# Nanobody substitutions against a Mesorhizobium Rap1a domain protein

A glutamate stands out from one of the target's helices, where it meets a phenylalanine, an arginine and a serine of the starting nanobody. The target is a Rap1a immunity protein domain-containing protein from an unclassified Mesorhizobium, and the binder is a 121-residue VHH. Nothing here comes from experiment: every structure and every effect on binding is a prediction.

Target sequence: MRASFVSLLFIAMSIGGANADATRDAYEACLDAGFQKFKDLCEPADLVARTVAFECNPQLYDLIRSMPRFETTDKVTLAQKLDKEEEIIAHVLEYRLQHPCRIN

Starting nanobody: EVQLVESGGGVVQPGGSLRLSCAASGFKFRFYDMSWVRQAPGKGPEWVSSIRGSGGKILYADSVKGRFTISRDNSKNTLYLQMNSLRPEDTALYYCARDDMLGSPGTFDVSSQGTLVTVSS

Structure prediction before any mutation:
């Protein structure tokens, strides 16, 4: 009975921290996989980046929900901080320096 | 396994220059805002400069504006600080830090151990 209580306490505290790390890692992986998927598509870089970011919105929302004090956090400000569209635009443009787009 | 390893510190005369490097591993570097922080002997940490993951937005402390330049190379997972016109008051332990994606702006969840910069006449 005492061991079960201590185990539950450990699990609850570990799950909170481990969930946040796992959701952050899943969001990063989604953004990277989306870039790899669309990197050779010769559309405007902001359109490519917006598409990748949109596909990863489920992972972004999982990340936000895993944060400590989720219900007291300004979710709009946090979503804007965590929006990685600019970083994906930059990555697409860097990629195109070495792999120029050719529209047929 | 997230690591930040800095290098490039040393002893330099006033007016001299140094370039610090910070090598990142174990995470997707391009998605993180990065900062340089310094701690002078007997003082608390002082924020120096920050750069967005994209490289698109850069901020400097007033004490270093015009003398220091932060940059990053996302293909090499490396952060840089070019320090010019160094002064004795720039003497400090310099370390790089990763912005805490889950925290308030300006909070860090990983930092390097630091490299000593000594500016002496």
């Amino acid at each position: 009975m005492r061991a079960s209580f201590v185990s539950l306490l450990f699990i609850a505290m570990s799950i909170g921290g481990a969930n946040a790390d796992a959701t952050r890692d899943a969001y990063e992986a989604c953004l990277d996989a989306g870039f790899q998927k669309f990197k050779d598509l010769c559309e405007p870089a902001d359109l490519v980046a917006r598409t990748v970011a949109f596909e990863c919105n489920p992972q972004l929302y999982d990340l936000i929900r895993s944060m400590p004090r989720f219900e007291t956090t300004d979710k709009v400000t946090l979503a804007q901080k965590l929006d990685k569209e600019e970083e994906i635009i930059a990555h697409v443009l860097e990629y195109r320096l070495q792999h120029p787009c050719r529209i047929n | 396994e997230v690591q930040l390893v800095e290098s490039g510190g040393g002893v330099v005369q006033p007016g001299g220059s140094l370039r610090l490097s910070c090598a990142a591993s174990g995470f997707k570097f391009r998605f993180y805002d990065m900062s340089w922080v310094r701690q002078a002997p007997g003082k608390g940490p002082e924020w120096v400069s920050s750069i967005r993951g994209s490289g698109g937005k850069i901020l400097y402390a007033d004490s270093v504006k015009g003398r220091f330049t932060i940059s990053r190379d996302n293909s090499k997972n490396t952060l840089y600080l070019q320090m010019n016109s160094l002064r004795p008051e720039d003497t400090a332990l310099y370390y790089c830090a990763r912005d805490d994606m889950l925290g308030s702006p300006g909070t860090f969840d990983v930092s390097s151990q630091g490299t000593l910069v000594t500016v002496s006449s």

Residues are numbered sequentially along each chain, not by an antibody scheme. Each variant is made from, and compared with, the working design, meaning the best design up to that point.

## G53P

The binder's G53, in CDR2, only grazes the target's glutamate, E87. Does replacing it with proline sacrifice predicted binding strength?

Result: Yes, a great deal of predicted strength is sacrificed, and the variant has no reliable pose. Proline restricts the backbone, so it may prevent a turn that glycine allows.

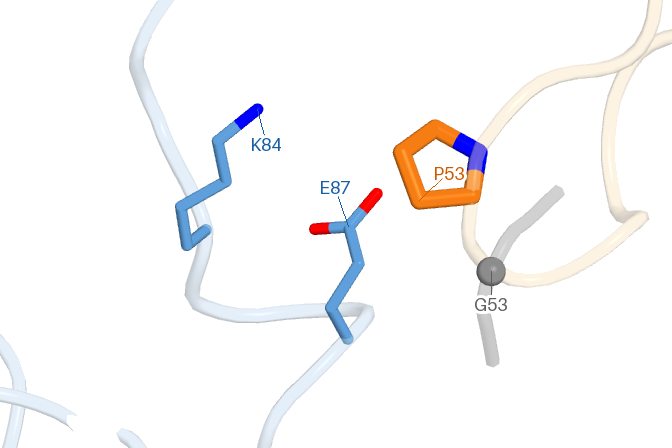
G53P near target K84 and E87, with the old residue in gray, the new one in orange and the target's residues in blue. Only one of the repeated predictions is pictured each time, with dashes for its possible hydrogen bonds; a bond that most other predictions lack is treated as absent in the text.

## S54P

Next along CDR2, S54 rests against target E86 and E87. How would you characterise the effect of proline here?

Result: Strongly unfavourable: modelled binding suffers badly. The nanobody cannot be placed with confidence. A small polar residue probably suits these glutamates, and proline may also distort the loop.

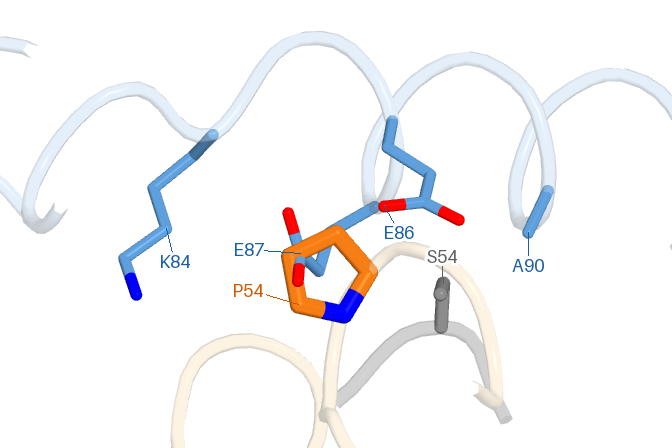
S54P laid onto the earlier design's pose, with target K84, E86, E87 and A90.

## L102F

In CDR3, L102 makes hydrophobic contact with target A20 and L63. In short, what is the expected effect of phenylalanine?

Result: It is expected to diminish binding. No dependable pose emerges. The side chain stays hydrophobic, so the broad, rigid shape of the ring may be the difficulty.

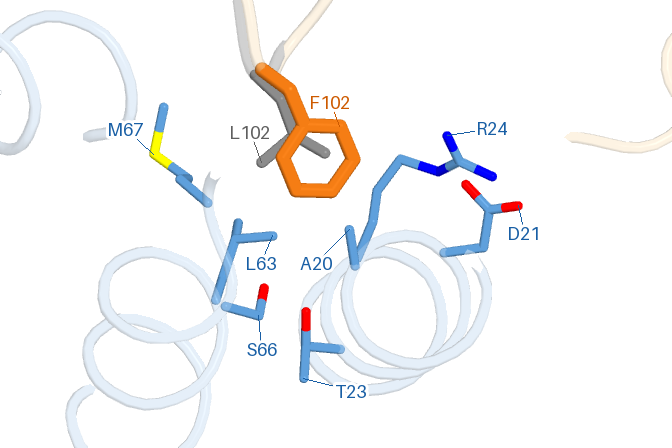
L102F laid onto the earlier design's pose, with target residues including A20, R24, L63 and M67.

## R30Q

R30, in CDR1, lies against target H91, hydrogen-bonds to it and forms a salt bridge with target E94. Is glutamine predicted to be deleterious here?

Result: Yes, it is predicted to be highly deleterious, and the arrangement of the complex becomes uncertain. Glutamine can still make hydrogen bonds, but it lacks the charge and reach that probably let arginine engage H91 and E94 together.

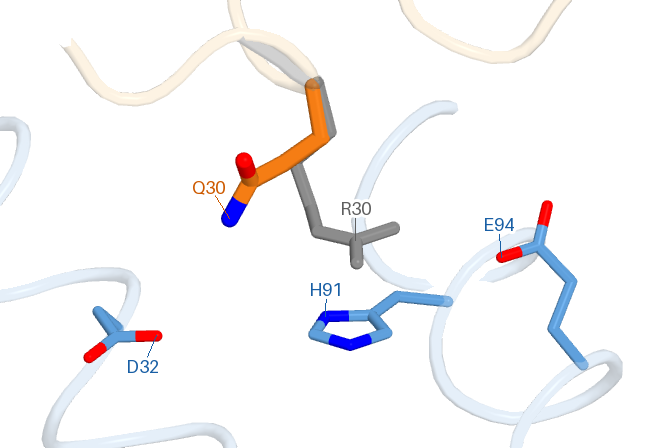
R30Q laid onto the earlier design's pose, with target D32, H91 and E94.

## L102I

Isoleucine replaces the binder's L102, which touches target A20 and L63. How does this variant compare with the working design in predicted affinity?

Result: It falls short, and its pose is unresolved. Isoleucine is the same size as leucine but branches nearer the backbone. Together with L102F, this suggests that shape matters here as well as hydrophobicity.

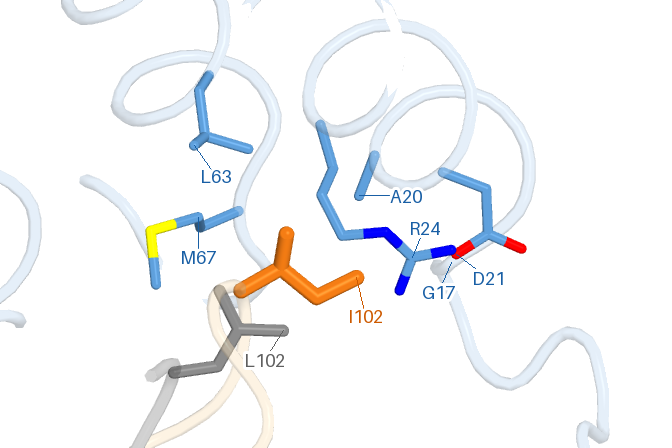
L102I with target residues including A20, D21, L63 and M67.

## F31I

The ring of F31, in CDR1, sits against target L31 and E87, and the residue has a backbone hydrogen bond to target K84. If we make it isoleucine, do we lose predicted affinity?

Result: Yes, computed affinity falls. There is no trustworthy pose to inspect, but the smaller side chain probably covers less of the target than an aromatic ring does.

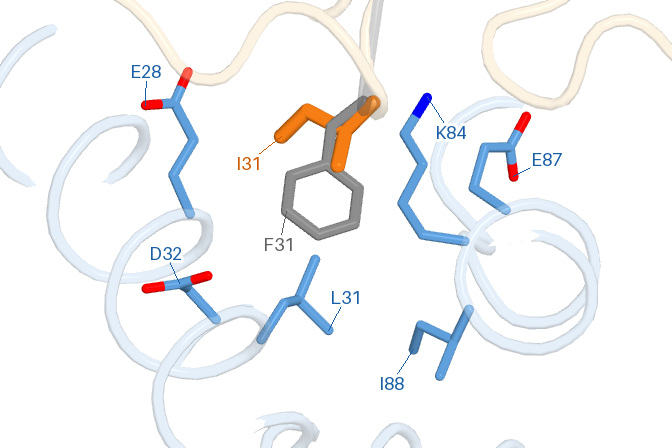
F31I laid onto the earlier design's pose, with target residues including L31, K84, E87 and I88.

## G53K

The binder's G53, in faint contact with target E87, becomes lysine. Does this sacrifice modelled binding strength?

Result: Yes, the modelled loss is large, and no clear docking arrangement remains. A positive charge looks attractive beside a glutamate, but the lysine and proline variants both suggest that this turn needs glycine's small size or flexibility.

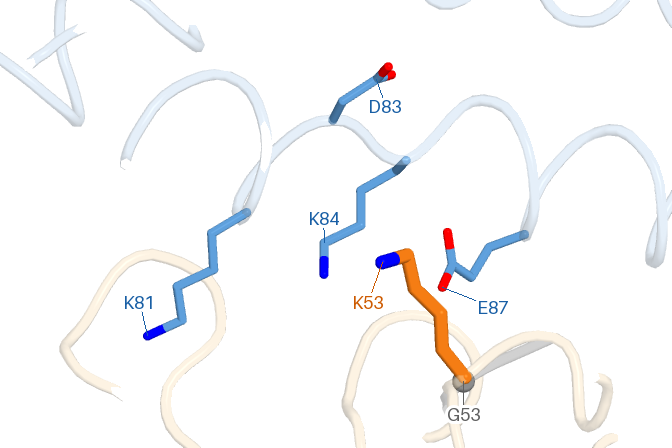
G53K laid onto the earlier design's pose, with target K81, D83, K84 and E87.

## R30K

Lysine replaces the binder's R30, the partner of target H91 and E94. What is the character of its effect on predicted binding?

Result: Very unfavourable: predicted binding suffers greatly, and the pose is in doubt. Charge alone appears insufficient. Arginine's flat guanidinium group may be needed to lie against the histidine while reaching the glutamate.

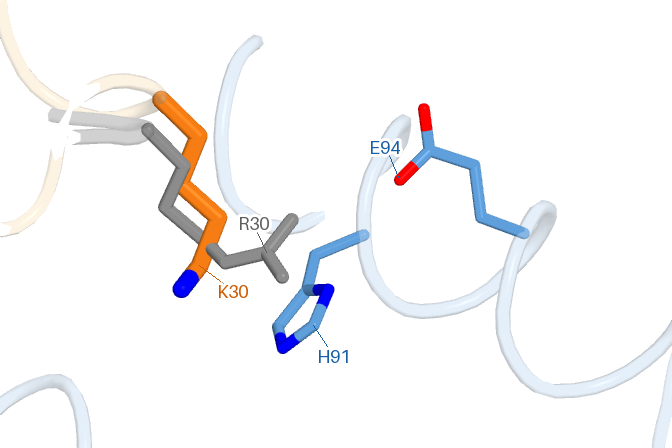
R30K beside target H91 and E94.

## G103Q

G103, in CDR3, makes a backbone hydrogen bond to target K81. Briefly, what should we expect from glutamine here?

Result: Binding is expected to weaken. The variant lacks a convincing pose. A backbone bond needs no side chain, and adding one may crowd the loop or turn it away from K81.

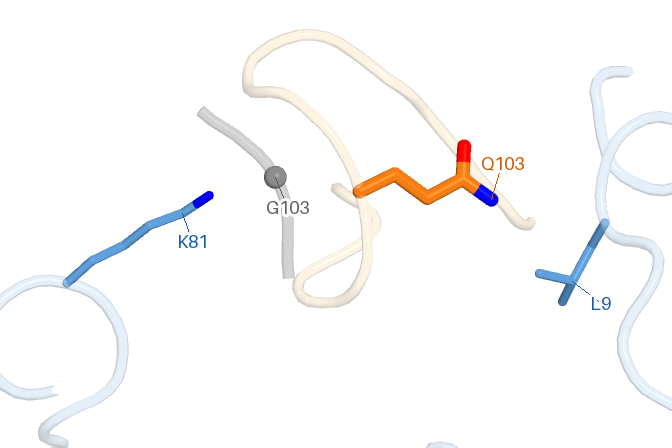
G103Q with target L9 and K81.

## K28T

The binder's K28, in CDR1, lies along target E28 and D32 and forms a salt bridge with the latter. Is threonine deleterious to computed binding?

Result: Yes, it is predicted to be deleterious, with no secure placement on the target. A short, neutral side chain cannot keep the salt bridge, which plausibly accounts for the loss.

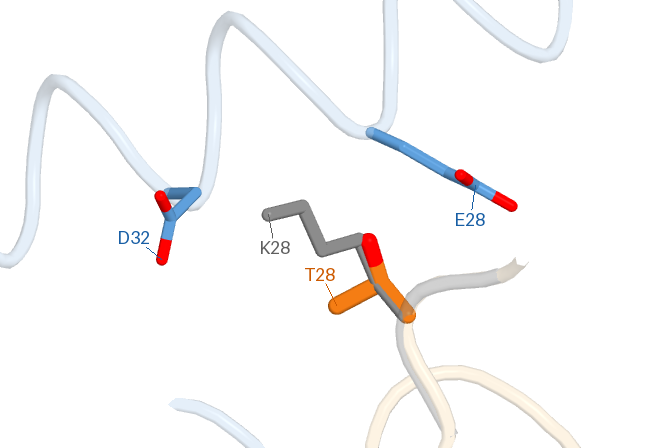
K28T laid onto the earlier design's pose, with target E28 and D32.

## D100Q

D100, in CDR3, has a backbone hydrogen bond to target K81. How does a variant with glutamine here compare with the working design?

Result: It falls far short in predicted affinity, and its contacts cannot be assigned reliably. Glutamine both removes the charge and lengthens the side chain. The extra length may disturb the loop, though this variant cannot separate the two effects.

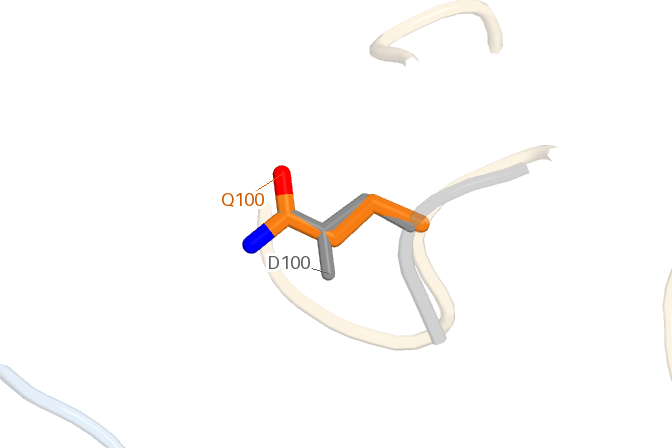
D100Q laid onto the earlier design's pose, with no target residue near enough to draw.

## S104P

S104, also in CDR3, just brushes target K81. If we put proline here, do we lose modelled affinity?

Result: No, we gain modelled affinity, and S104P enters the working design. P104 rests against F70 in a target loop. Its nonpolar ring probably suits that aromatic side chain, and it may also steady CDR3.

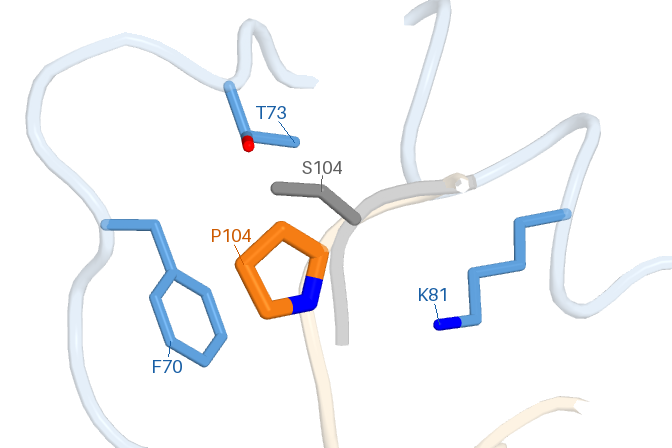
S104P with target F70, T73 and K81.

## R52Y

In the working design, CDR2's R52 forms a salt bridge with target E87 and a hydrogen bond to the backbone of target D83. It also sits near the like charge of target K84. Does tyrosine sacrifice predicted binding strength?

Result: Yes, predicted strength drops sharply, so the substitution is not kept. No well-defined pose is found. Tyrosine removes the repulsion from K84, but a bulky neutral ring is probably a poor partner for E87.

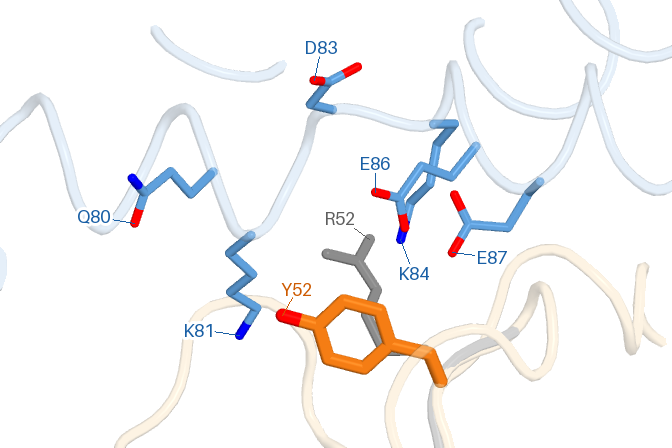
R52Y laid onto the earlier design's pose, with target residues including D83, K84 and E87.

## F31W

The binder's F31 now touches target L31, K84 and E87, and retains its backbone hydrogen bond to K84. How would you describe the effect of tryptophan?

Result: Favourable: predicted binding improves, and F31W is carried forward. W31 contacts target L31, D32, F35, I88 and H91, keeps the backbone bond and adds a hydrogen bond to D32. The indole offers more surface and an NH donor, which probably explains why it fares better than phenylalanine while isoleucine fares worse.

The pose also shifts. Among other changes, binder R30 gains contact with target F35, while binder R52 loses its bond to target D83 and binder S54 leaves target E86.

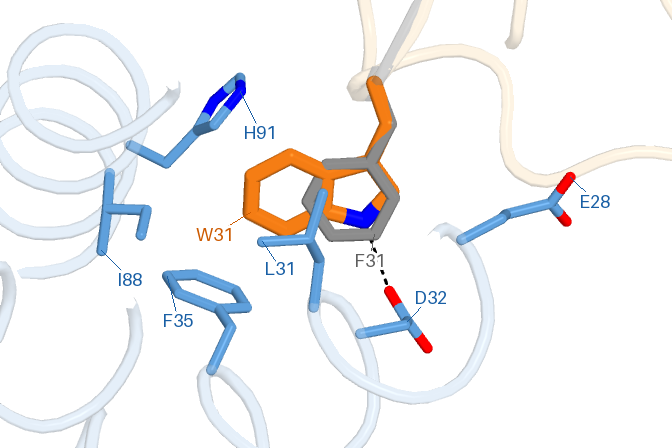
F31W, with the old binder laid onto the new pose, among target E28, L31, D32, F35, I88 and H91.

## R52K

In this pose, the binder's R52 lies against target E87 and hydrogen-bonds to the backbone of target K81, still close to the positive K84. What is lysine expected to do?

Result: It is expected to enhance binding, and R52K joins the working design. K52 lies along target E86 and E87 and forms a salt bridge with E87. Set beside R52Y, this suggests that the position favours a positive charge, with lysine placing it better relative to E87 and K84.

The nanobody moves again, so the gain may not be wholly local. Its R30 regains the salt bridge to target E94 but leaves F35, its W31 picks up target E28 and K84, and its K28 loses contact with target E28.

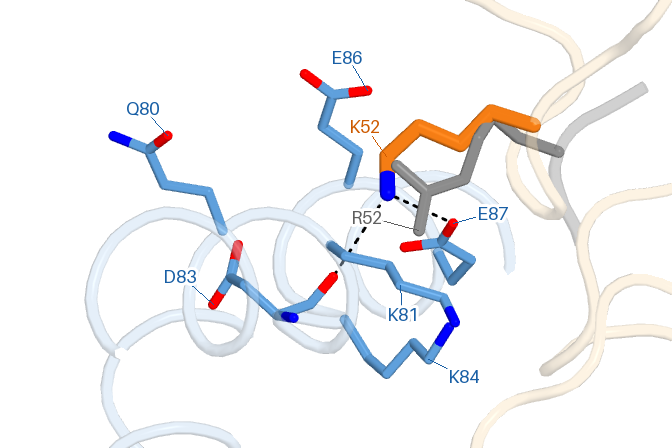
R52K with target residues including K81, K84, E86 and E87.

## D100N

Asparagine replaces the binder's D100, whose backbone is hydrogen-bonded to target K81. Is this deleterious to modelled binding?

Result: No, it is predicted to be advantageous, and D100N is kept. N100 preserves the backbone bond and adds contact with target M13. A neutral amide may sit more comfortably beside methionine than a carboxylate does. Glutamine is also neutral, so its poor showing points to length, although it was tried in an earlier design.

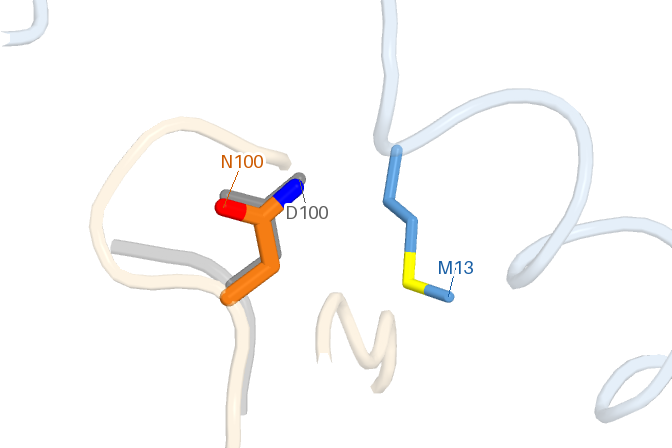
D100N beside target M13.

## R30N

The binder's R30 still rests on target H91, with a hydrogen bond to it and a salt bridge to E94. How does an asparagine variant measure up to the working design?

Result: It falls well below it in predicted affinity, so R30 stays. N30 only skims target E87 and H91. As the pose shifts, binder W31 loses its packing against target K84, and binder K52 its packing against target E87. As with glutamine and lysine, the likely problem is losing arginine's combination of reach, shape and charge.

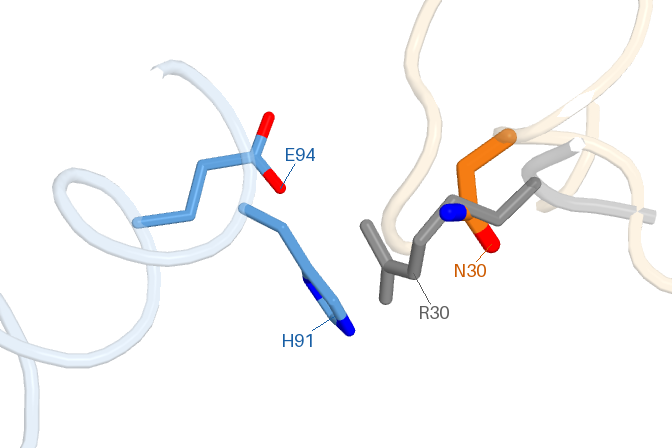
R30N with target H91 and E94.

## D109Y

D109, near the end of CDR3, touches target M13 in the working design. If we change it to tyrosine, do we lose computed affinity?

Result: Yes, computed affinity falls steeply, and D109 is retained. Y109 finds no lasting contact with the target, and the pose changes. Binder K28 gains contact with target E28, and binder Y32 and N100 with target R24. However, target K81 loses its salt bridge with binder D99 and its backbone hydrogen bonds from N100 and G103. The large ring may displace CDR3 from that lysine.

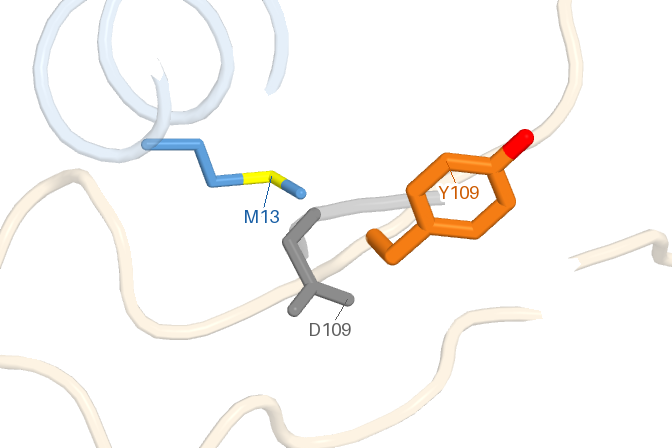
D109Y with target M13.

## The final design

The best design of the series carries F31W, R52K, D100N and S104P. It is predicted to bind far better than the starting nanobody, and its interface is modelled with confidence.

Final nanobody: EVQLVESGGGVVQPGGSLRLSCAASGFKFRWYDMSWVRQAPGKGPEWVSSIKGSGGKILYADSVKGRFTISRDNSKNTLYLQMNSLRPEDTALYYCARDNMLGPPGTFDVSSQGTLVTVSS

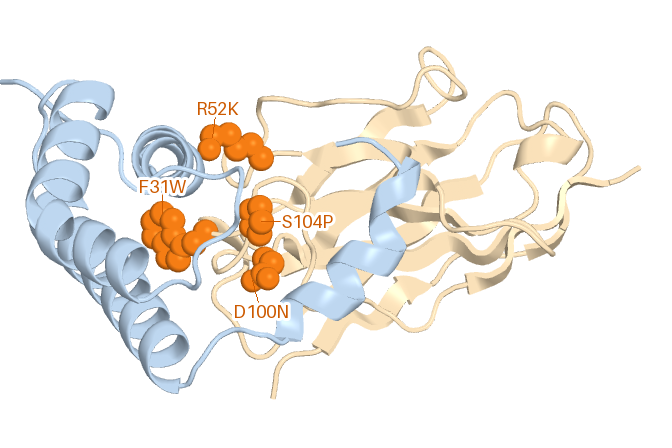
The whole final complex, with the target in pale blue, the binder in pale orange and the side chains that differ from the start as orange spheres.

## What does this target want from a binder?

Opposite the target's acidic helical surface, the predictions favour particular positive side chains. These are lysine at binder position 28 for target D32, arginine at 30 for target H91 and E94, and lysine at 52 for target E87. At binder position 31 they favour tryptophan, which covers target L31 and I88 and hydrogen-bonds to D32.

In CDR3, they favour keeping binder D99, N100 and G103 arranged around target K81. A short neutral amide at binder position 100 suits target M13, leucine at 102 suits target A20, and proline at 104 suits target F70.

The predictions argue against replacing the binder's R30, even with lysine, and against neutral replacements such as K28T and R52Y. They also disfavour isoleucine at 31, added side chains at G53 and G103, glutamine at 100, a differently shaped hydrophobic residue at 102 and tyrosine at 109. Proline depends on its setting: it is favoured at 104 but strongly disfavoured at 53 and 54 in the CDR2 turn.